# Side-chain edits in a nanobody against a BrnT family toxin

The site on this BrnT family toxin from Pseudomonadota posed a mixed chemical problem. Aspartates and glutamates, which are costly to bury without polar partners, lay among leucines, isoleucines and prolines on a surface of helices, strands and loops.

Target sequence: MKAAFDLILDDGSGVLPFEWDTNKDLENQKKHGISFEDAAEIFQNETLTAEDESSVGELREVSIGRLGPDGNAPLILCVVHTDRGGAYRLISARKATSHERSNFDVYFKKTYH

Starting nanobody: QVQLQESGGGLVQPGGSLRLSCAASGFTFSRQAMYWVRQAPEKGLEWVSTIGAKGKLTYYKDSVKGRFTVSRDNAKNTLYLQMNSLKPEDAAQYYCAKLRNLLSGRARNGGSNYYRGQGTQVTVSS

Predicted structure:
Amino acid sequence: MKAAFDLILDDGSGVLPFEWDTNKDLENQKKHGISFEDAAEIFQNETLTAEDESSVGELREVSIGRLGPDGNAPLILCVVHTDRGGAYRLISARKATSHERSNFDVYFKKTYH
Amino acid sequence: QVQLQESGGGLVQPGGSLRLSCAASGFTFSRQAMYWVRQAPEKGLEWVSTIGAKGKLTYYKDSVKGRFTVSRDNAKNTLYLQMNSLKPEDAAQYYCAKLRNLLSGRARNGGSNYYRGQGTQVTVSS
């Protein structure tokens, strides 16, 4: 079953549209302790995004981003997603590894100031 | 107009407890993840805890895990932080926060990427 979720933009410019399979969301919560609704908030911040080389058939992207306000030691998530008609279709979400966090911090070091 | 108001700070001894509250208005509270952050003198803003919109999933900075409990009452538009076993390093101004729902990058032109209140002071003294 597909869930749709729109993040309403505070500046009135529209929405960020998301969707996901509800069974995958429940599975992700059991496995990783993270819901897709919560994970969607990383797209309100800068993300480091790359193509997921493990994908077959459907282009998938992996985005690493901050869950929360700018500051010291934010929670960083790794979110796998694809495009569905302009919407972010979320496939998995987890905490970033120490290595992924280090890469994220180095890449965005100049933008945290 | 987004408004957040923190309360419940105070002076406690090491090992003591405090319960912080955050009254929210001006947005649909039940649809937003909420955040606790803190700032000690001469330090930057530090993430403490996150709670999902539904109140089911919680996330904690490692150094507070097991001591702090974040919760929310969506019927009352109120966010809470129960702080137990307080340590001197927990002393800070505590803020509740919500992210601005803006396109990536827009918050920098208009300021920070979040709303917060005035904060509430937590002081831990031996």

All structures and binding effects described here were computed, and would need testing by experiment. Residues were numbered sequentially along each chain, not by an antibody scheme, and belong to the nanobody unless assigned to the target. Each candidate was one edit of the running best, and only edits that improved on it were carried forward.

(1) Leu57His in CDR2 gave a predicted loss. Leucine had rested against target Gln29, Gly33, Ile34 and Ser35, whereas the histidine candidate could not be placed reliably. A rigid, polar ring may have been a poor substitute for that aliphatic packing.

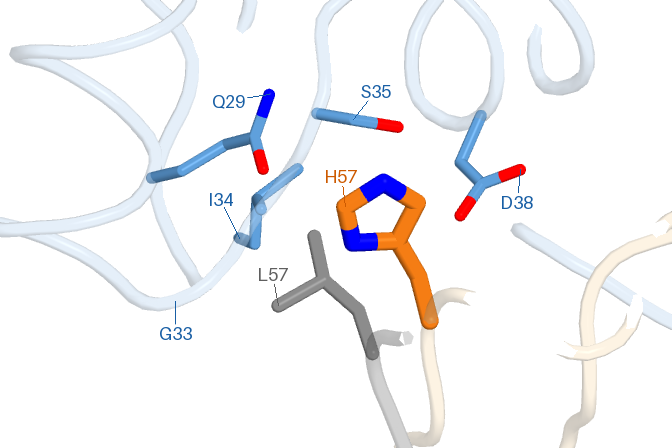
Leu57His, with the old side chain in gray, the new one in orange, and target Gln29, Gly33, Ile34, Ser35 and Asp38 in blue. Dashes in these pictures mark polar contacts in a single prediction; the discussion ignores those that don't recur across predictions.

(2) With Arg100Phe in CDR3, predicted binding was weaker. Arginine had only grazed target Asp10 and Gln44, and the new complex was uncertain. Direct contacts did not explain the loss, although positive charge near an acidic surface may have mattered.

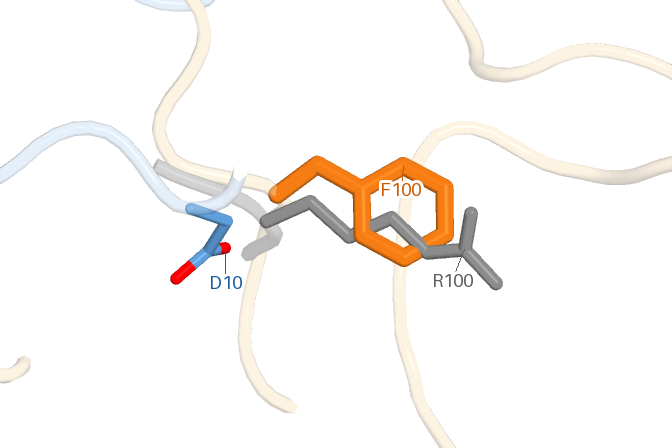
Arg100Phe beside target Asp10.

(3) Ala107Arg in CDR3 raised predicted affinity and became the running best. Alanine had made no lasting contact; arginine formed salt bridges with target Glu46 and Asp70 and a hydrogen bond to target Asn45. Binder Asn113 also gained hydrogen bonds to target Gly68 and Asp70. These additions apparently outweighed the nearby positive charge of target Arg66 and the loss of binder Arg108's salt bridge to target Glu46.

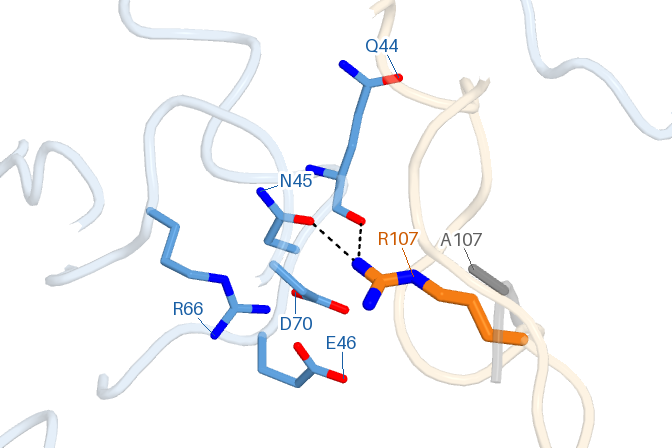
Ala107Arg with target Asn45, Glu46, Arg66 and Asp70.

(4) Leu102Pro in CDR3 produced a large predicted loss. Leucine had lain against target Asp10 and Asp11, and no dependable model emerged with proline. Proline restricts the backbone and lacks an amide hydrogen, so it may have distorted the loop where binder Asn101 bonded to the target's main chain.

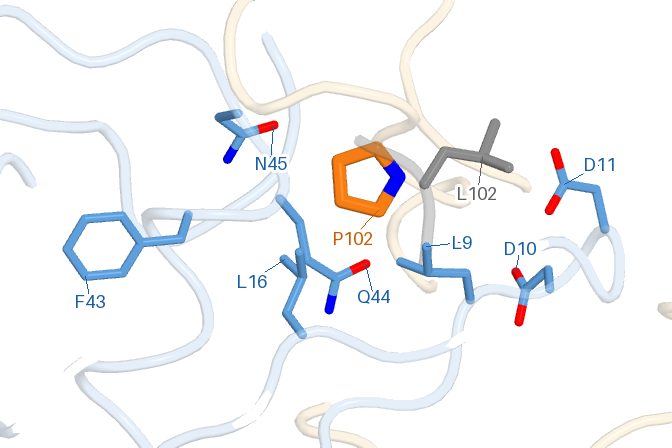
Leu102Pro with target Leu9, Asp10, Asp11 and Gln44.

(5) Leu102His was computed to be unfavorable. Packing against target Asp10 and Asp11 gave way to a backbone hydrogen bond to target Gln44. Binder Tyr59, Arg106 and Asn113 lost polar links to target Asp38, Asp11 and Asp70, respectively, suggesting that the ring's effects spread beyond its own position.

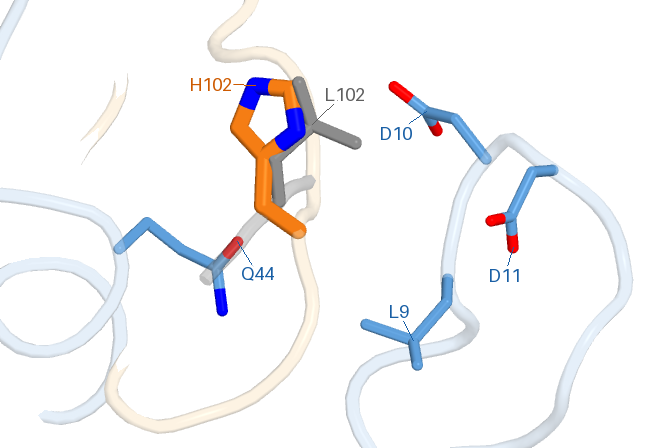
Leu102His near target Asp10, Asp11 and Gln44.

(6) For Leu99Tyr in CDR3, predicted affinity fell sharply. Leucine had fitted against target Gly68 and Pro69, but the tyrosine candidate's placement was unresolved. The longer aromatic side chain was probably too bulky for this spot.

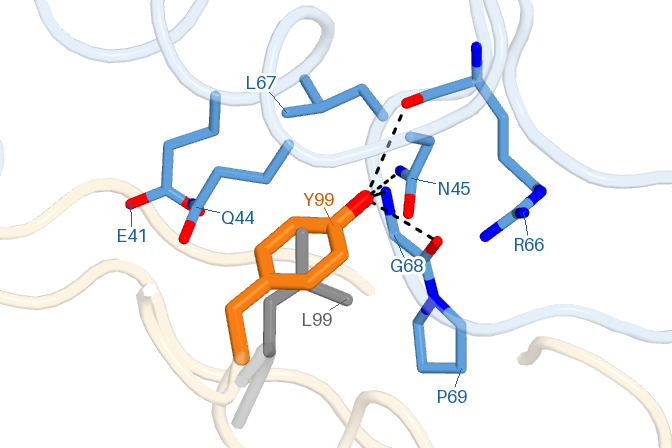
Leu99Tyr with target Glu41, Gln44, Gly68 and Pro69.

(7) Arg106His in CDR3 left predicted binding about the same and was not kept. Arginine's salt bridge to target Asp11 and hydrogen bond to target Ser13 were reduced to a glancing contact with the aspartate. Those bonds seemingly contributed little, as often happens where water competes for charged groups.

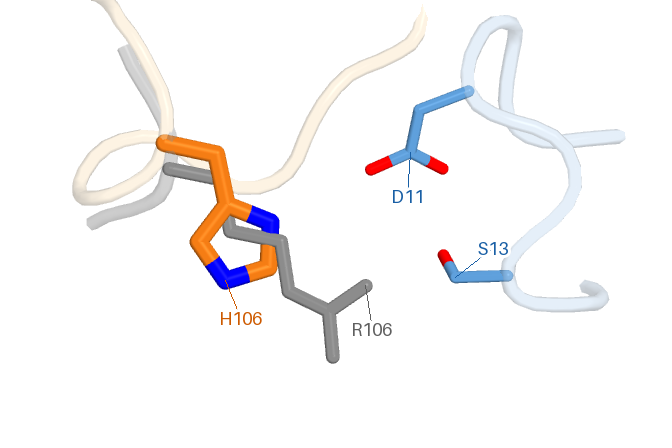
Arg106His beside target Asp11 and Ser13.

(8) Leu102Thr was computed to be roughly neutral, so leucine stayed. Threonine traded the packing on target Asp10 and Asp11 for a hydrogen bond to the backbone of target Gln44. Binder Ser104 and Gly105 gained main-chain bonds to target Phe43 and Gln44, while Arg106 lost its salt bridge. The exchanges appeared to balance.

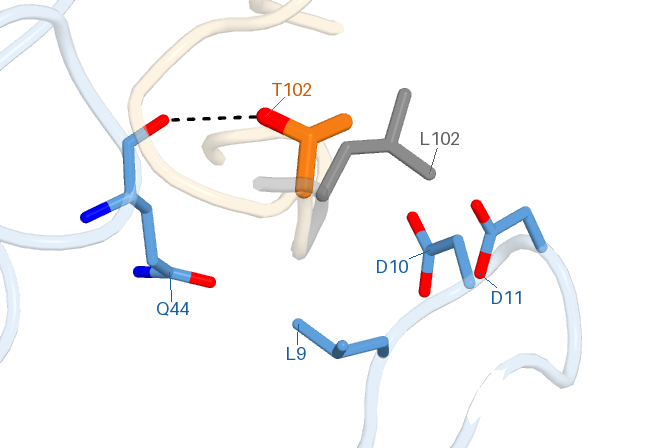
Leu102Thr with target Asp10, Asp11 and Gln44.

(9) The Arg107Tyr candidate was predicted to bind more weakly. Tyrosine held no persistent contact, giving up arginine's bonds to target Asn45, Glu46 and Asp70. Together with the alanine comparison, this suggested that charge and hydrogen bonding mattered here more than size.

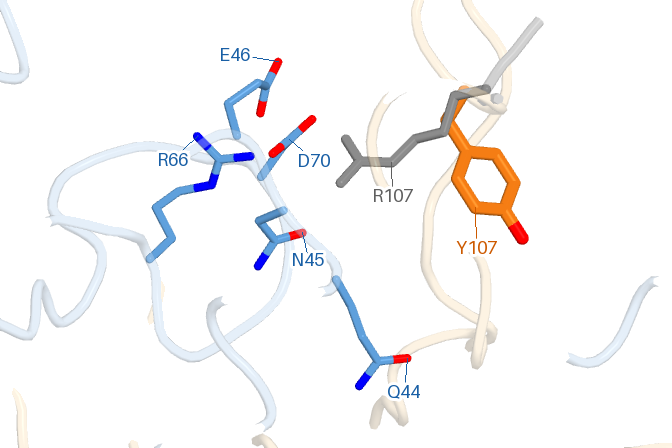
Arg107Tyr with target Asn45, Glu46, Arg66 and Asp70.

(10) Leu99Trp made predicted binding much weaker. Leucine's fit against target Gly68 and Pro69 was replaced by no trustworthy arrangement. As with tyrosine, the likeliest reason was too little room for a large ring.

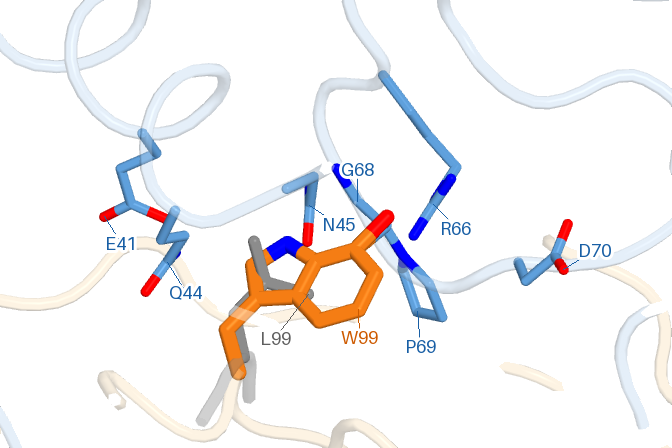
Leu99Trp near target Glu41, Gln44, Gly68 and Pro69.

(11) Ala97Leu, at the base of CDR3, brought a predicted loss. Alanine had just brushed target Pro69, and the leucine complex could not be modelled with confidence. Crowding was plausible, but the contacts did not establish it.

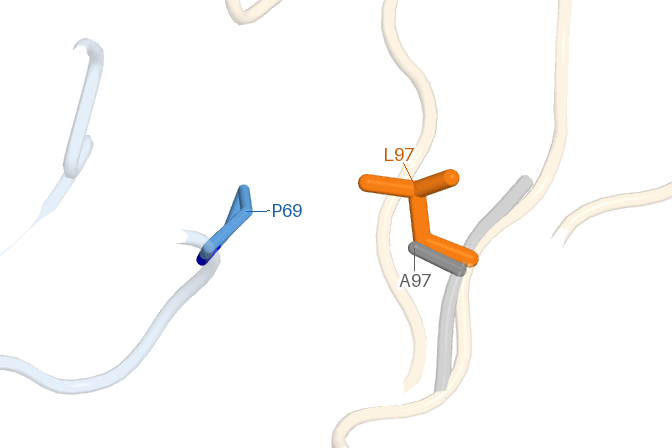
Ala97Leu beside target Pro69.

(12) With Ser104Phe in CDR3, predicted affinity was essentially unchanged, and serine was retained. Both residues lay against target Asn45 and Glu46. The added hydrophobic surface apparently found little use beside these polar partners.

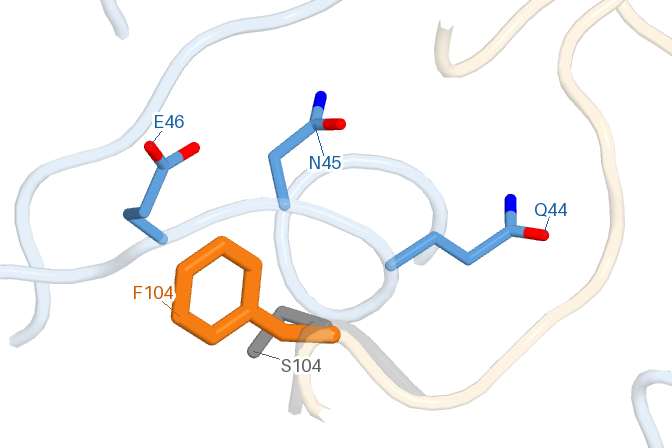
Ser104Phe with target Gln44, Asn45 and Glu46.

(13) Leu57Lys was computed to be strongly unfavorable. Leucine had covered target Gln29 and Gly33 through Ser35, whereas lysine yielded no convincing binding geometry. Like histidine, it pointed to a preference for nonpolar packing here, despite the target's many acidic groups.

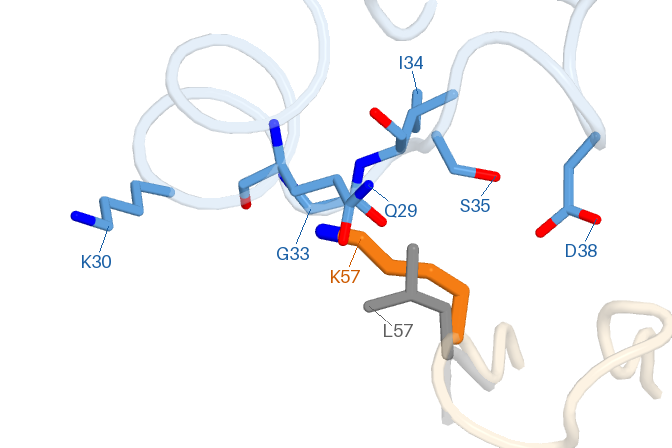
Leu57Lys, laid onto the earlier design's pose, with target Gln29, Lys30, Ile34 and Asp38.

(14) Ser104Asn gave a predicted gain and was carried forward. Packing against target Asn45 and Glu46 was replaced by a main-chain hydrogen bond with target Phe43, and binder Gly105 formed another with target Gln44. In CDR1, Arg31 gained contact with target Phe5 and a salt bridge to target Glu37, while binder Asn101, Leu102 and Arg106 each lost a contact. Asparagine may have acted through loop shape, although similar backbone bonds had brought no net gain in candidate 8.

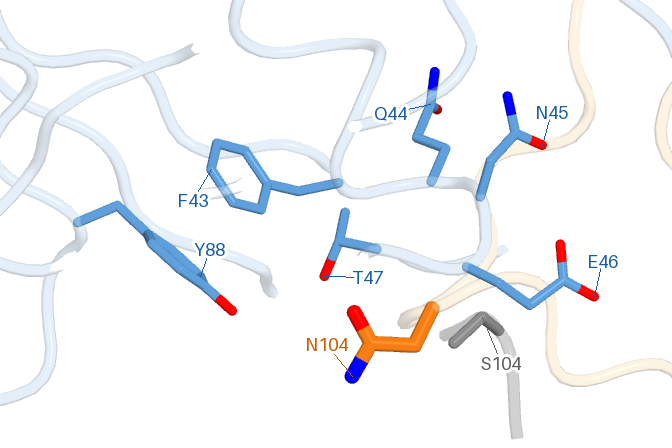
Ser104Asn with target Phe43, Gln44, Asn45 and Glu46.

(15) Asn113Met in CDR3 caused a steep fall in predicted affinity. Asparagine had hydrogen-bonded to target Asn45 and the backbone of target Gly68 and Asp70, while lying against target Pro69. The methionine complex was uncertain, plausibly because a thioether cannot reproduce an amide's hydrogen bonds.

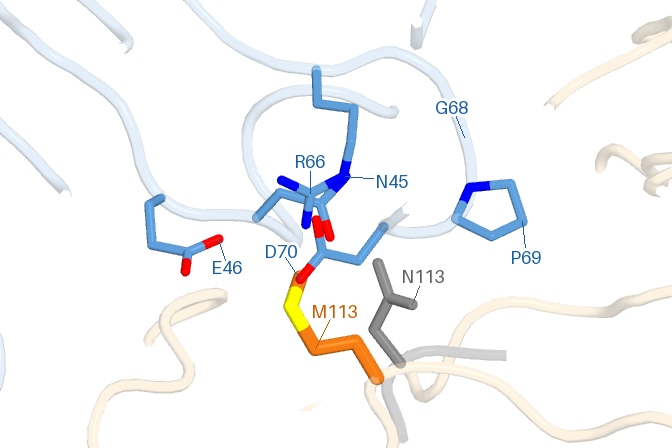
Asn113Met with target Asn45, Gly68, Pro69 and Asp70.

(16) Leu102Phe weakened predicted binding. Leucine by now made only marginal contact with target Leu9, Leu16, Phe43 and Gln44, and phenylalanine engaged no better. Binder Asn101 regained packing on target Gln44, but Arg31 lost its new contacts and Ala53 lost a backbone bond to target Asp38. The cost therefore seemed indirect.

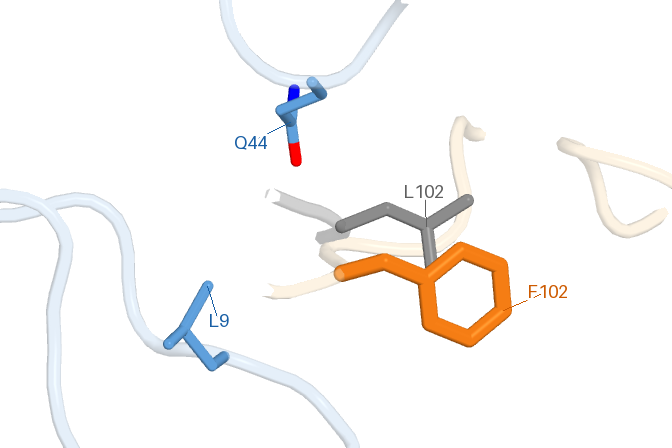
Leu102Phe beside target Leu9 and Gln44.

(17) The Asn113Tyr candidate was predicted to bind far more weakly. It could not be positioned with any certainty. Tyrosine's hydroxyl sits at the end of a bulky ring and probably could not recreate the compact amide's bonds to target Asn45, Gly68 and Asp70.

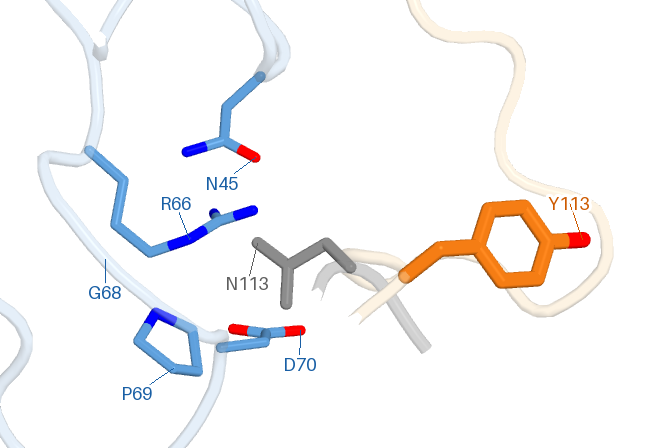
Asn113Tyr near target Asn45, Gly68, Pro69 and Asp70.

(18) Gly111Trp in CDR3 produced a large predicted gain and became the running best. Glycine had made no stable contact; tryptophan lay against target Pro69, and the nanobody shifted on the target. Binder Trp47 gained packing on the same proline, Tyr35 bonded to the backbone of target Gly68, and Leu57 reached target Leu75. Backbone bonds from binder Ala33 and Leu45 were lost, as was Tyr35's contact with target Leu67. Aromatic faces pair well with proline rings, which may explain the gain together with the repositioning.

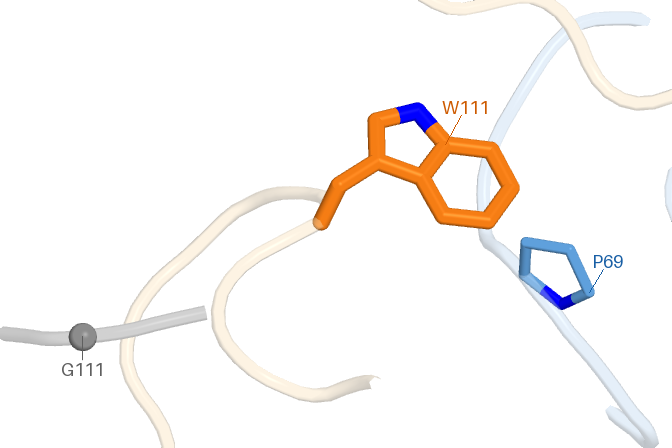
Gly111Trp beside target Pro69, with the old binder laid onto the new pose.

(19) Gln32Ser in CDR1 made no appreciable difference to predicted binding and was not adopted. Glutamine had scarcely reached target Leu7 and serine made no consistent contact, as expected of a peripheral position.

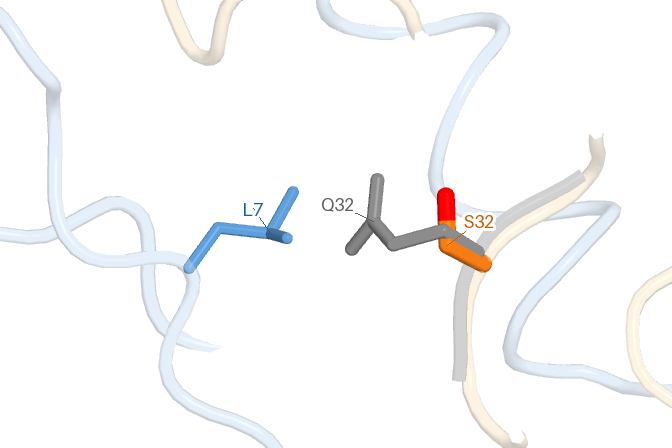
Gln32Ser beside target Leu7.

The best design overall carried Ser104Asn/Ala107Arg/Gly111Trp. Its interface was modelled with confidence, and it was predicted to bind much more tightly than the start.

Final nanobody: QVQLQESGGGLVQPGGSLRLSCAASGFTFSRQAMYWVRQAPEKGLEWVSTIGAKGKLTYYKDSVKGRFTVSRDNAKNTLYLQMNSLKPEDAAQYYCAKLRNLLNGRRRNGWSNYYRGQGTQVTVSS

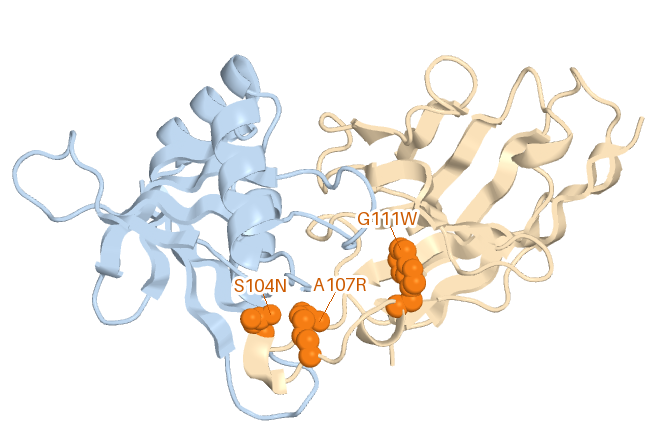
The final complex, with the target in pale blue, the binder in pale orange and the side chains that differ from the start as orange spheres.

Overall, the predictions favored aromatic packing around target Pro69, supplied by binder Tyr35, Trp47, Trp111 and Tyr114. Leucine suited position 57, finally against target Ile34 and Leu75, and position 99, against target Glu41 and Gln44. Among unedited positions that were never varied, Leu103 covered target Leu9 and Leu16, Asn101 bonded to target Ile8 and Asp10, and Arg31 and Lys54 paired with target Glu37.

Near target Gln44 to Glu46, the predictions favored asparagine at binder position 104 and arginine at 107. Their partners depended on the pose: in the final model, Asn104 lay against target Asn45 and Glu46, and Arg107 hydrogen-bonded to target Gln44 in place of its earlier salt bridges. Asparagine was also preferred at 113, although it was varied only before the shift and was not among the final contacts. The predictions argued against histidine or lysine at 57, added bulk at 97 or 99, proline or aromatic rings at 102, methionine or tyrosine at 113, and aromatic replacements for Arg100 or Arg107.